# Side-chain changes in a minibinder against a Pseudomonas phytase-like domain-containing protein

The target was a phytase-like domain-containing protein from Pseudomonas sp. SDI, and the sequence used may represent a single domain of it.

Target sequence: MGYHEGPALGRGGMSVVSESDSYRYNVFRADDPTQLVGRMEGDGFVRSPENKILYRVNREGFSTKLGKMVGFTRDAGRDGATIVDEHGKALFSVIRV

Starting minibinder, 84 residues: QRPLSKKEIREYKRRFEVLKKEFERILGKVLEEGENASKADKERLKETHILMFKVLLKLGDNVDDSMIKFFWAQKDAVNAIMRQ

This is the structural model for those sequences.
């Protein structure tokens, strides 16, 4: 855990759902699409509705703001992605605004 | 790790700001010198960035979003510079 965890915020990783374009995304719980967890504004972070940083977005998926991986990107495309845990269980749905 | 006192939180945040200013000074020098930047300055830049990370780890839940944003925004630059 730590300094070398995952790549820096670049154009790699979740380029379709990250800072590569002006697209914005809503992040919902995978088990409840009515439960908005936060939003992605393309600067490499997921923020709560109260505008607080919840997760960092890197090439592999979402991490804590200190770099510990929370979930991994699957099925990434222009319209979004799924974030799964290490066992493949869906945690979040990333859906283009 | 045990909770930090309010005084400790203030001191670690102040230490982060000192490290940030030093990081910015070295980064500015390395970027201006380009290919001519010394290996010692590049290594010091990375060392300073690592020290900032260690302060963030001490702060834990007490970190400000601005500190997190700055730290991660500079990681790509540090990595690119170290590859030169």
């Amino acid at each position: 855990m730590g300094y070398h965890e995952g790549p820096a915020l670049g154009r790699g990783g979740m380029s379709v759902v990250s800072e590569s374009d002006s697209y914005r995304y809503n992040v919902f719980r995978a088990d409840d699409p009515t439960q908005l967890v936060g939003r992605m504004e393309g600067d490499g972070f997921v923020r709560s509705p109260e505008n607080k940083i919840l997760y960092r977005v890197n090439r592999e998926g979402f991490s804590t703001k200190l770099g510990k991986m929370v979930g991994f990107t699957r099925d990434a495309g222009r319209d979004g992605a799924t974030i799964v845990d290490e066992h493949g269980k869906a945690l979040f749905s990333v859906i283009r605004v | 790790q045990r909770p930090l006192s309010k005084k400790e939180i203030r001191e670690y945040k102040r230490r982060f700001e000192v490290l940030k200013k030093e990081f910015e000074r070295i980064l500015g020098k390395v970027l201006e010198e380009g290919e001519n930047a010394s290996k010692a300055d590049k290594e010091r830049l990375k060392e300073t960035h690592i020290l900032m990370f260690k302060v963030l780890l001490k702060l834990g839940d007490n970190v400000d979003d601005s500190m997190i944003k700055f730290f991660w925004a500079q990681k790509d630059a540090v990595n690119a510079i170290m590859r030169q």

The site on the target combined the N-terminal segment around Tyr3, the strand residues Phe45, Arg47 and Arg56, and loops spanning Asn51 to Ile53 and Lys65 to Gly67. The starting binder faced it with helix 2, helix 3 and the loop between them.

All structures and outcomes described here were computed, by predicting each complex and evaluating its interface, and none was measured. Each step altered the working design, meaning the best binder up to that point, and was compared with it.

## Step 1: Asp65 to Lys

Changing Asp65 to Lys in binder helix 3 made predicted affinity fall sharply. The aspartate had formed a salt bridge with target Lys65 and rested against target Ile53, hydrogen bonding to its backbone. The variant could not be placed reliably, plausibly because lysine both removed a hydrogen-bond acceptor and set like charges together. Asp65 was retained.

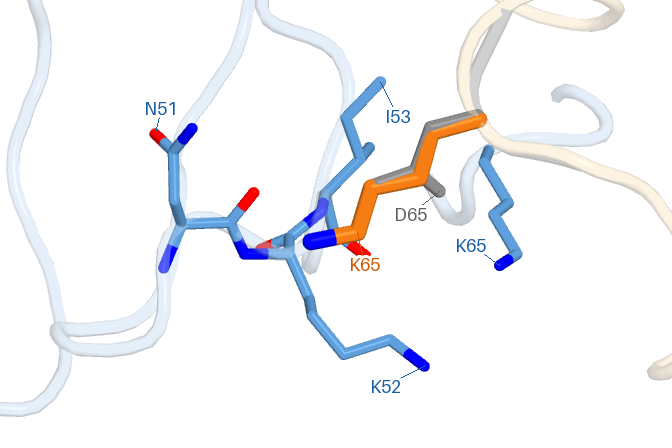
Binder Asp65 (gray) to Lys (orange), with the variant overlaid on the earlier pose and target Asn51, Lys52, Ile53 and Lys65 in blue. These views use one predicted model apiece and draw its polar contacts as dashes; a bond that most other predictions lack is treated as absent in the text.

## Step 2: Phe53 to Ile

With Phe53 changed to Ile in helix 2, the binder scored below the working design. The phenyl ring had lain against target Gly2 and Tyr3, and the variant's binding mode was uncertain. A shorter, branched side chain may have been a poor substitute for a flat ring, and the change was dropped.

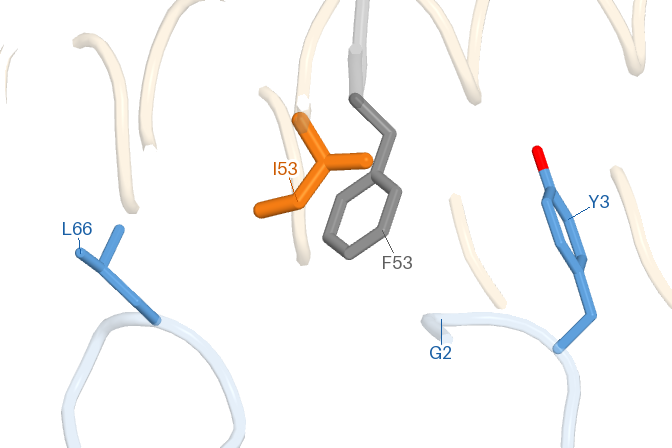
Binder Phe53 to Ile, with target Gly2, Tyr3 and Leu66.

## Step 3: Trp72 to Leu

Trp72 to Leu, in binder helix 3, was expected to hurt severely. Tryptophan had spanned target Arg56, Leu66 and Gly67 and hydrogen bonded to the backbone of target Lys65. No dependable complex emerged with leucine, which is hydrophobic but lacks the indole's breadth and its NH donor. Trp72 stayed.

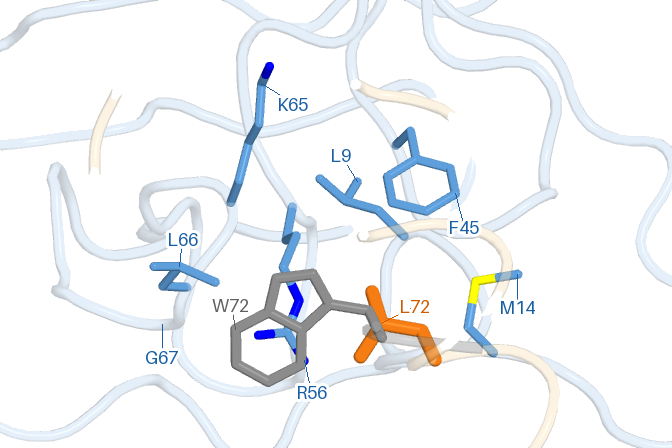
Binder Trp72 to Leu, among target residues including Phe45, Arg56, Lys65, Leu66 and Gly67.

## Step 4: Ile68 to Phe and Val78 to Thr

Ile68 to Phe and Val78 to Thr, made together in binder helix 3, scored far below the working design. Ile68 had nestled against target Phe45 and Lys65, whereas Val78 had only grazed target Tyr3. The variant had no well-defined placement and was discarded. Crowding by the larger ring was a possible cause, but the effects of the two changes were not separated.

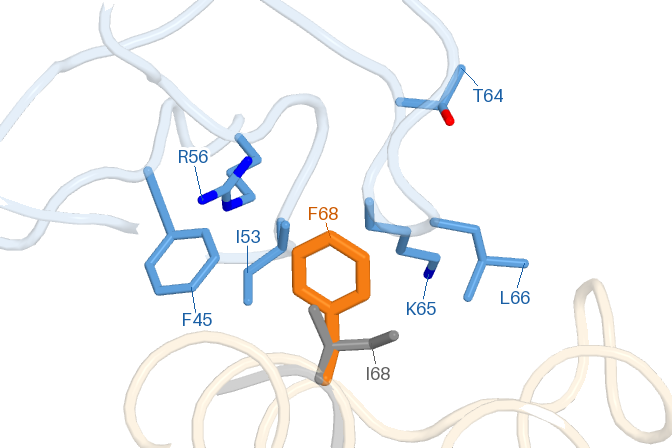
Binder Ile68 to Phe, overlaid on the earlier pose, with target residues including Phe45, Ile53 and Lys65.

## Step 5: Lys75 to Tyr and Asp76 to Glu

Changing Lys75 to Tyr and Asp76 to Glu in binder helix 3 made predicted affinity rise. Lys75 had contacted target Tyr3 and hydrogen bonded to its backbone. Tyrosine instead covered target Met1, Gly2 and Tyr3 and bonded to the Gly2 backbone. Asp76 had scarcely reached target Leu9 and Gly10, while glutamate, longer by a methylene group, formed a salt bridge with target Arg56.

Nearby, binder Phe53 and Phe71 traded their earlier contacts for target Met1, and binder Lys46 met target Tyr3. The broader packing, the new charge pair or both could have accounted for the gain. Both changes were carried forward.

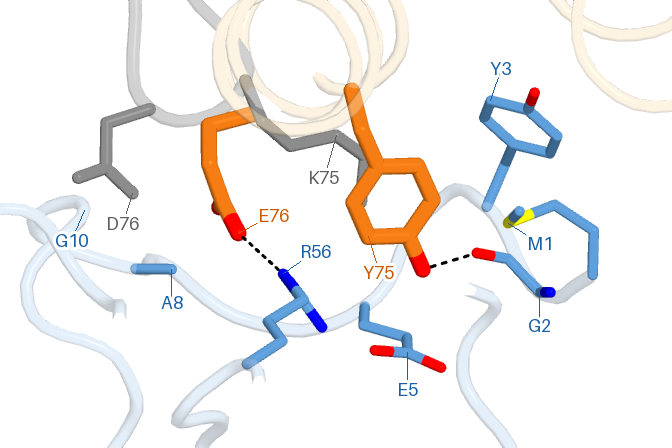
Binder Lys75 to Tyr and Asp76 to Glu, with target residues including Met1, Gly2, Tyr3 and Arg56.

## Step 6: Trp72 to Tyr

When binder Trp72 was changed to Tyr, predicted affinity fell steeply. The indole by then touched target Met1 and Phe45 as well as its earlier partners. Tyrosine is also aromatic and can donate a hydrogen bond, yet it gave no trustworthy pose. Together with the leucine result, this suggested that the size and geometry of the indole mattered, and Trp72 was kept.

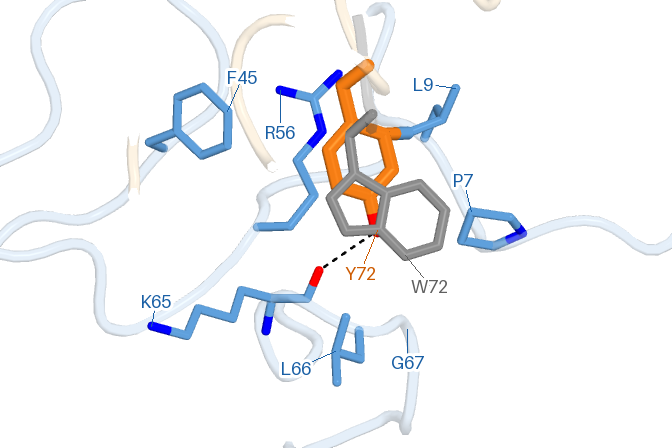
Binder Trp72 to Tyr, with target residues including Phe45, Arg56, Lys65 and Leu66.

## Step 7: Phe71 to Leu

The helix 3 change Phe71 to Leu scored far below the working design and was rejected. Phenylalanine had packed against target Met1, whereas leucine only brushed target Leu66. Binder Ile68 gained contact with that same Leu66, but binder Tyr75 and Met82 lost their packing against target Gly2 and His4, respectively. The ring may therefore have helped seat the target's N-terminal segment.

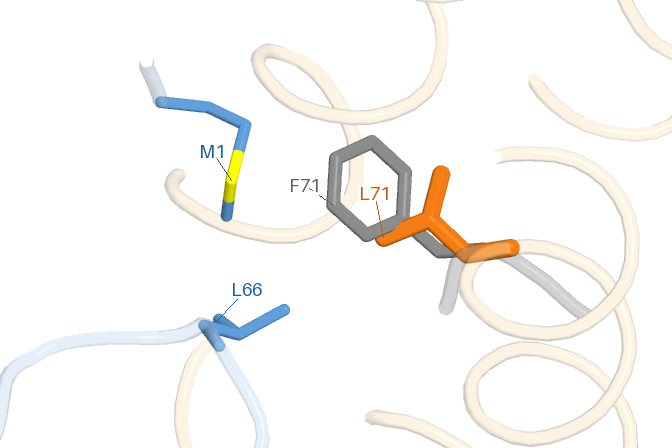
Binder Phe71 to Leu, with target Met1 and Leu66.

## Step 8: Arg83 to Trp

Arg83 to Trp, at the end of binder helix 3, left predicted affinity about the same. A hydrogen bond to the backbone of target Glu5 gave way to packing along target Glu5, Gly6 and Pro7, and binder Asn79 replaced Met82 against target His4. These gains and losses may have balanced. The change was not adopted.

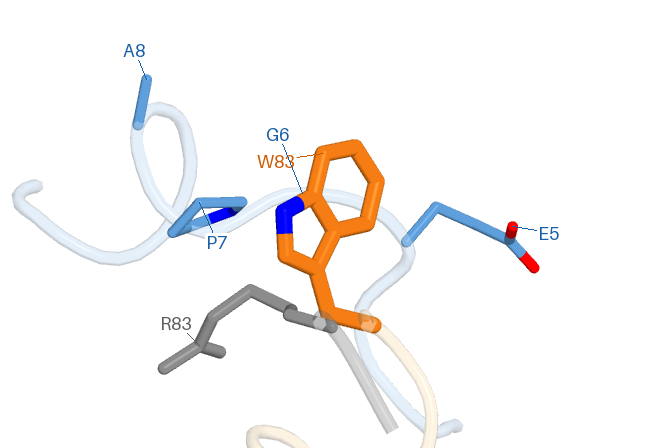
Binder Arg83 to Trp, with target Glu5, Gly6, Pro7 and Ala8.

## Step 9: Lys46 to Trp

In binder helix 2, Lys46 to Trp was expected to hurt greatly. Lysine had lain against target Tyr3, which the tryptophan hardly reached. Binder His49 also lost its packing on that tyrosine, and binder Trp72 and Tyr75 lost theirs on target Met1. The rigid, bulky ring perhaps disturbed an arrangement that a flexible chain allowed. Lys46 remained.

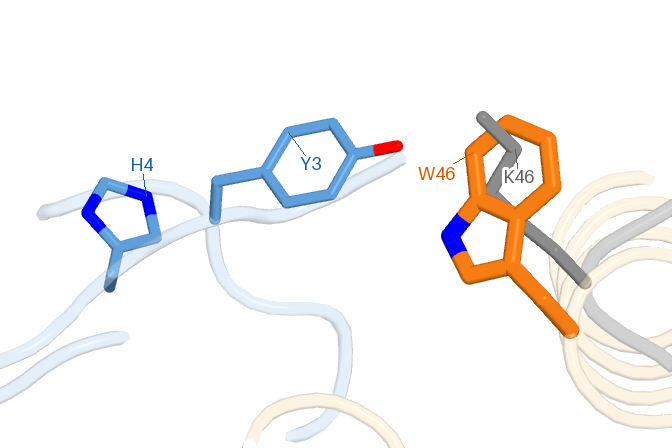
Binder Lys46 to Trp, with target Tyr3 and His4.

## Step 10: Arg83 to Val

Changing binder Arg83 to Val gave a design that scored roughly level with the working design. Valine lacked the hydrogen bond to the backbone of target Glu5 and only skimmed target His4, against which binder Met82 no longer packed. These contacts at the helix end apparently contributed little. Arginine was left in place.

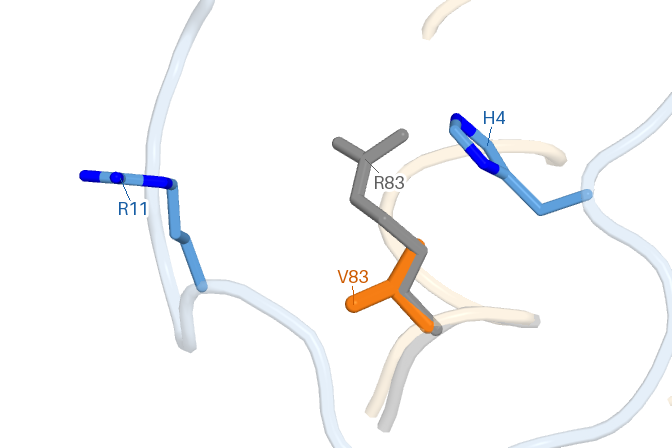
Binder Arg83 to Val, with the earlier binder overlaid on the new pose beside target His4 and Arg11.

## Step 11: Phe53 to His

With Phe53 changed to His in helix 2, the binder scored above the working design. Histidine preserved the packing against target Met1 and added a hydrogen bond to the backbone of target Leu66. Unlike the isoleucine tried earlier, it kept a flat ring, and its ring nitrogens probably suited the nearby polar backbone. His53 entered the working design.

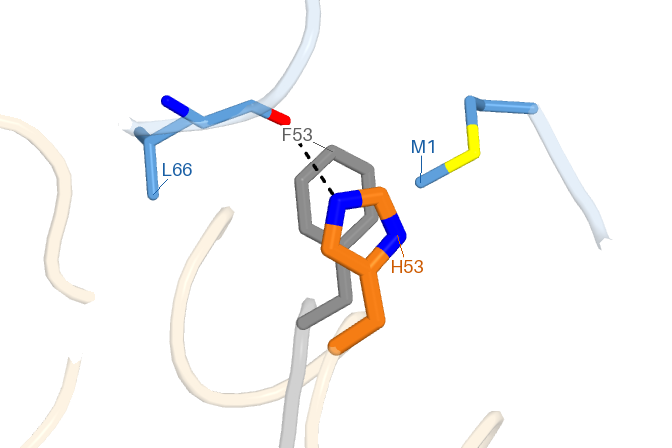
Binder Phe53 to His, with target Met1 and Leu66.

## Step 12: Lys69 to Glu

Lys69 to Glu, in binder helix 3, was expected to help. Lysine had packed against target Phe45 and Ile53 while holding its positive charge near target Arg47. Glutamate kept that packing and formed a salt bridge with the arginine. Turning repulsion into attraction likely outweighed the loss of contact between binder Trp72 and target Leu66, and Glu69 was carried forward.

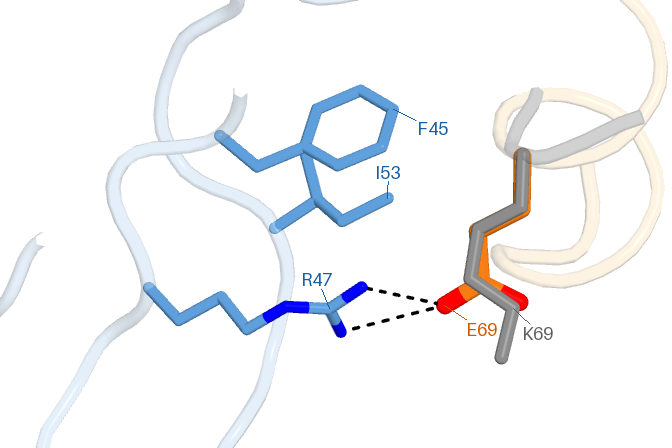
Binder Lys69 to Glu, with target Phe45, Arg47 and Ile53.

## Step 13: Asp65 to Leu and Glu69 to Asp

After the paired binder changes Asp65 to Leu and Glu69 to Asp, predicted affinity fell sharply. The original acids had formed salt bridges with target Lys65 and Arg47, respectively, and both had touched target Ile53. The variant's position on the target was unresolved. Leucine removed a charge and aspartate shortened the reach of another, so either could have been responsible. Neither was kept.

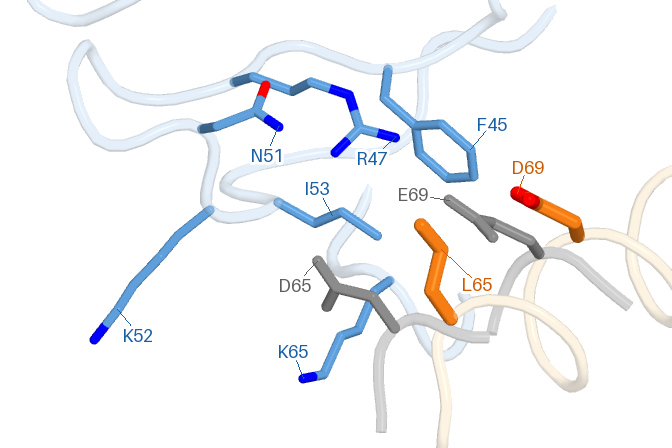
Binder Asp65 to Leu and Glu69 to Asp, with target residues including Phe45, Arg47, Ile53 and Lys65.

## Step 14: Tyr75 to Asn

Binder Tyr75 to Asn scored below the working design and was set aside. Tyrosine had covered target Met1 through Tyr3 and hydrogen bonded to target Glu5 and the Gly2 backbone. Asparagine made only glancing contact with target Arg56. The binder also shifted, and its Lys46 and His49 lost their contacts with target Tyr3, suggesting that the small amide could not support the N-terminal segment.

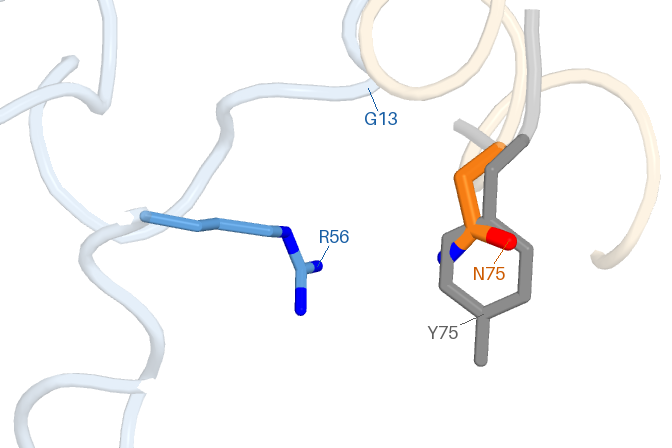
Binder Tyr75 to Asn, with the earlier binder overlaid on the new pose beside target Gly13 and Arg56.

## Step 15: Arg83 to Lys

Binder Arg83 to Lys was expected neither to help nor to hurt. Lysine still packed against target His4 but lacked the hydrogen bond that arginine by then made to the backbone of target Gly6. Elsewhere, binder Asp65 gained a salt bridge with target Lys52, and binder His49 lost packing against target Tyr3. The position again appeared tolerant, and Arg83 stayed.

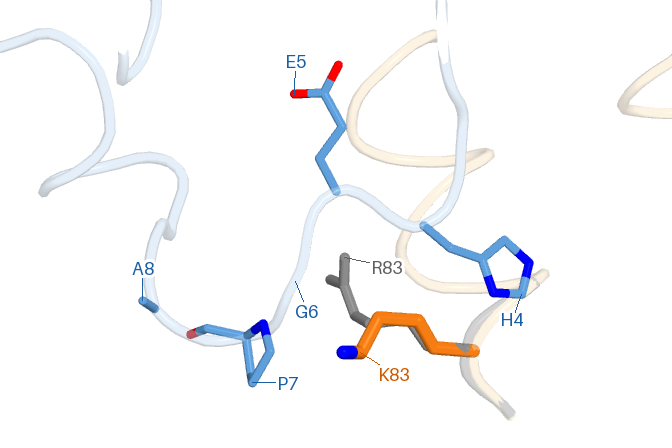
Binder Arg83 to Lys, with target His4 through Ala8.

## Step 16: Asn79 to Val

Changing Asn79 to Val in binder helix 3 made little difference to predicted affinity. Asparagine had contacted target Tyr3 and hydrogen bonded to the backbone of target His4, while valine merely grazed target Gly2 and Tyr3. Binder Tyr75 lost its bond to target Glu5, and binder Met82 its packing against target His4. The contacts did not explain why these losses cost so little. Asn79 was retained.

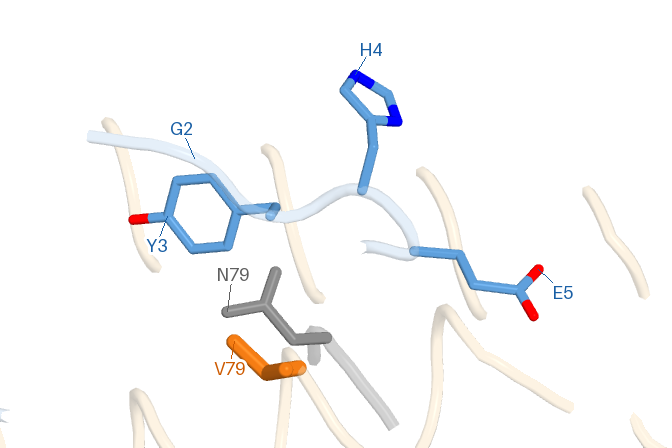
Binder Asn79 to Val, with target Gly2, Tyr3, His4 and Glu5.

## Step 17: Leu57 to Val

Leu57 to Val, in binder helix 2, scored on a par with the working design and was not taken up. Leucine had rested against target Leu66, which the shorter valine scarcely reached. Binder Trp72 regained contact with that residue, possibly compensating.

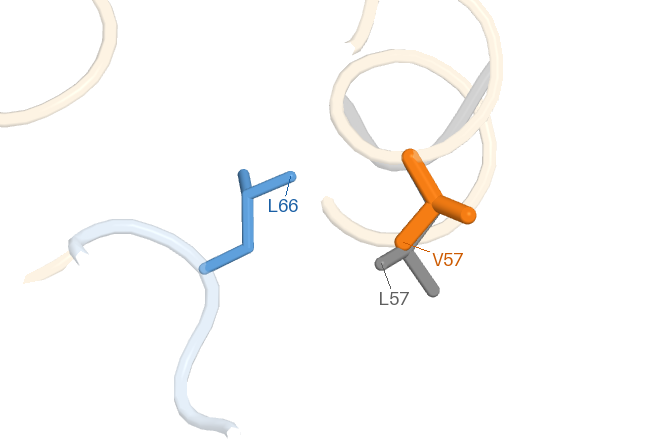
Binder Leu57 to Val, with target Leu66.

## Step 18: Leu57 to Ser and Ile68 to Glu

Together, the binder changes Leu57 to Ser and Ile68 to Glu were expected to hurt severely. Leu57 had contacted target Leu66, and Ile68 had fitted against target Phe45, Ile53 and Lys65. No credible binding mode was found, and the pair was discarded. Burying a carboxylate against nonpolar groups is usually costly, although the serine could also have contributed.

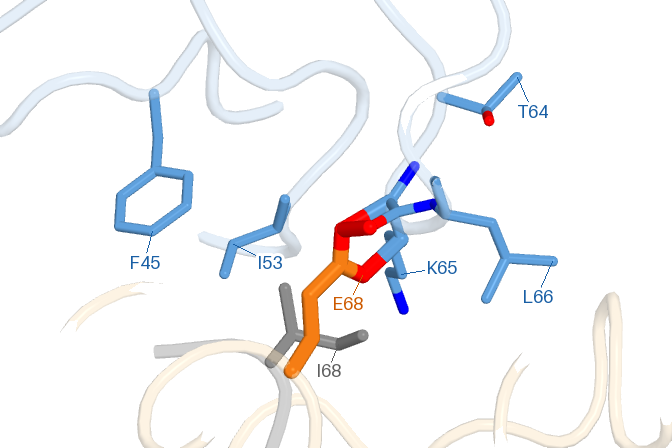
Binder Ile68 to Glu, with target Phe45, Ile53, Thr64, Lys65 and Leu66.

## Step 19: Leu57 to Met

With binder Leu57 changed to Met, predicted affinity was essentially unchanged. As with valine, packing against target Leu66 dwindled to a marginal contact while binder Trp72 picked that residue up. The exact shape of this hydrophobic side chain seemed unimportant, and leucine remained.

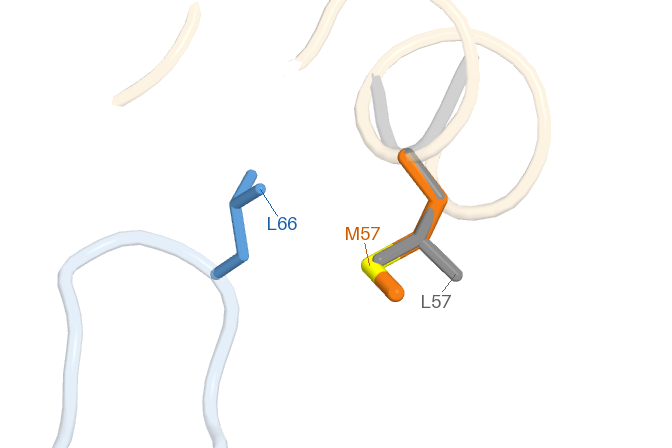
Binder Leu57 to Met, with target Leu66.

## The final design and what the predictions favored

The best design was the one reached in step 12. It carried Phe53 to His, Lys69 to Glu, Lys75 to Tyr and Asp76 to Glu, scored far above the starting binder, and had a confidently predicted interface.

Final sequence: QRPLSKKEIREYKRRFEVLKKEFERILGKVLEEGENASKADKERLKETHILMHKVLLKLGDNVDDSMIEFFWAQYEAVNAIMRQ

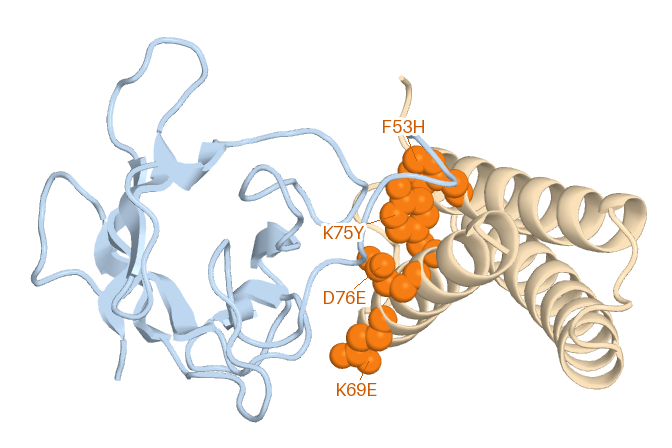
The whole final complex, with the target in pale blue, the binder in pale orange and the side chains that differ from the start as orange spheres.

The predictions favored acidic side chains along binder helix 3, with Asp65, Glu69 and Glu76 facing target Lys65, Arg47 and Arg56, respectively. Lysine was disfavored at binder positions 65 and 69, while Glu76 was only tested together with Tyr75. Amid these acids, binder Trp72 combined broad packing with a hydrogen bond to the target backbone, and neither leucine nor tyrosine could replace it. Binder Ile68 appeared to suit the nonpolar patch at target Phe45 and Ile53, although its aromatic and acidic replacements each came with a second change.

At the target's N-terminal segment, the predictions favored rings on the binder: Phe71 against target Met1, Tyr75 across target Met1 to Tyr3, and His53 linking target Met1 to the Leu66 backbone. They argued against smaller, nonaromatic residues at these positions, and against a bulky tryptophan in place of binder Lys46. Binder positions 57, 79 and 83 left more freedom, with other aliphatic or sulfur-containing side chains at 57, valine at 79, and tryptophan, valine or lysine at 83 all leaving predicted affinity about the same.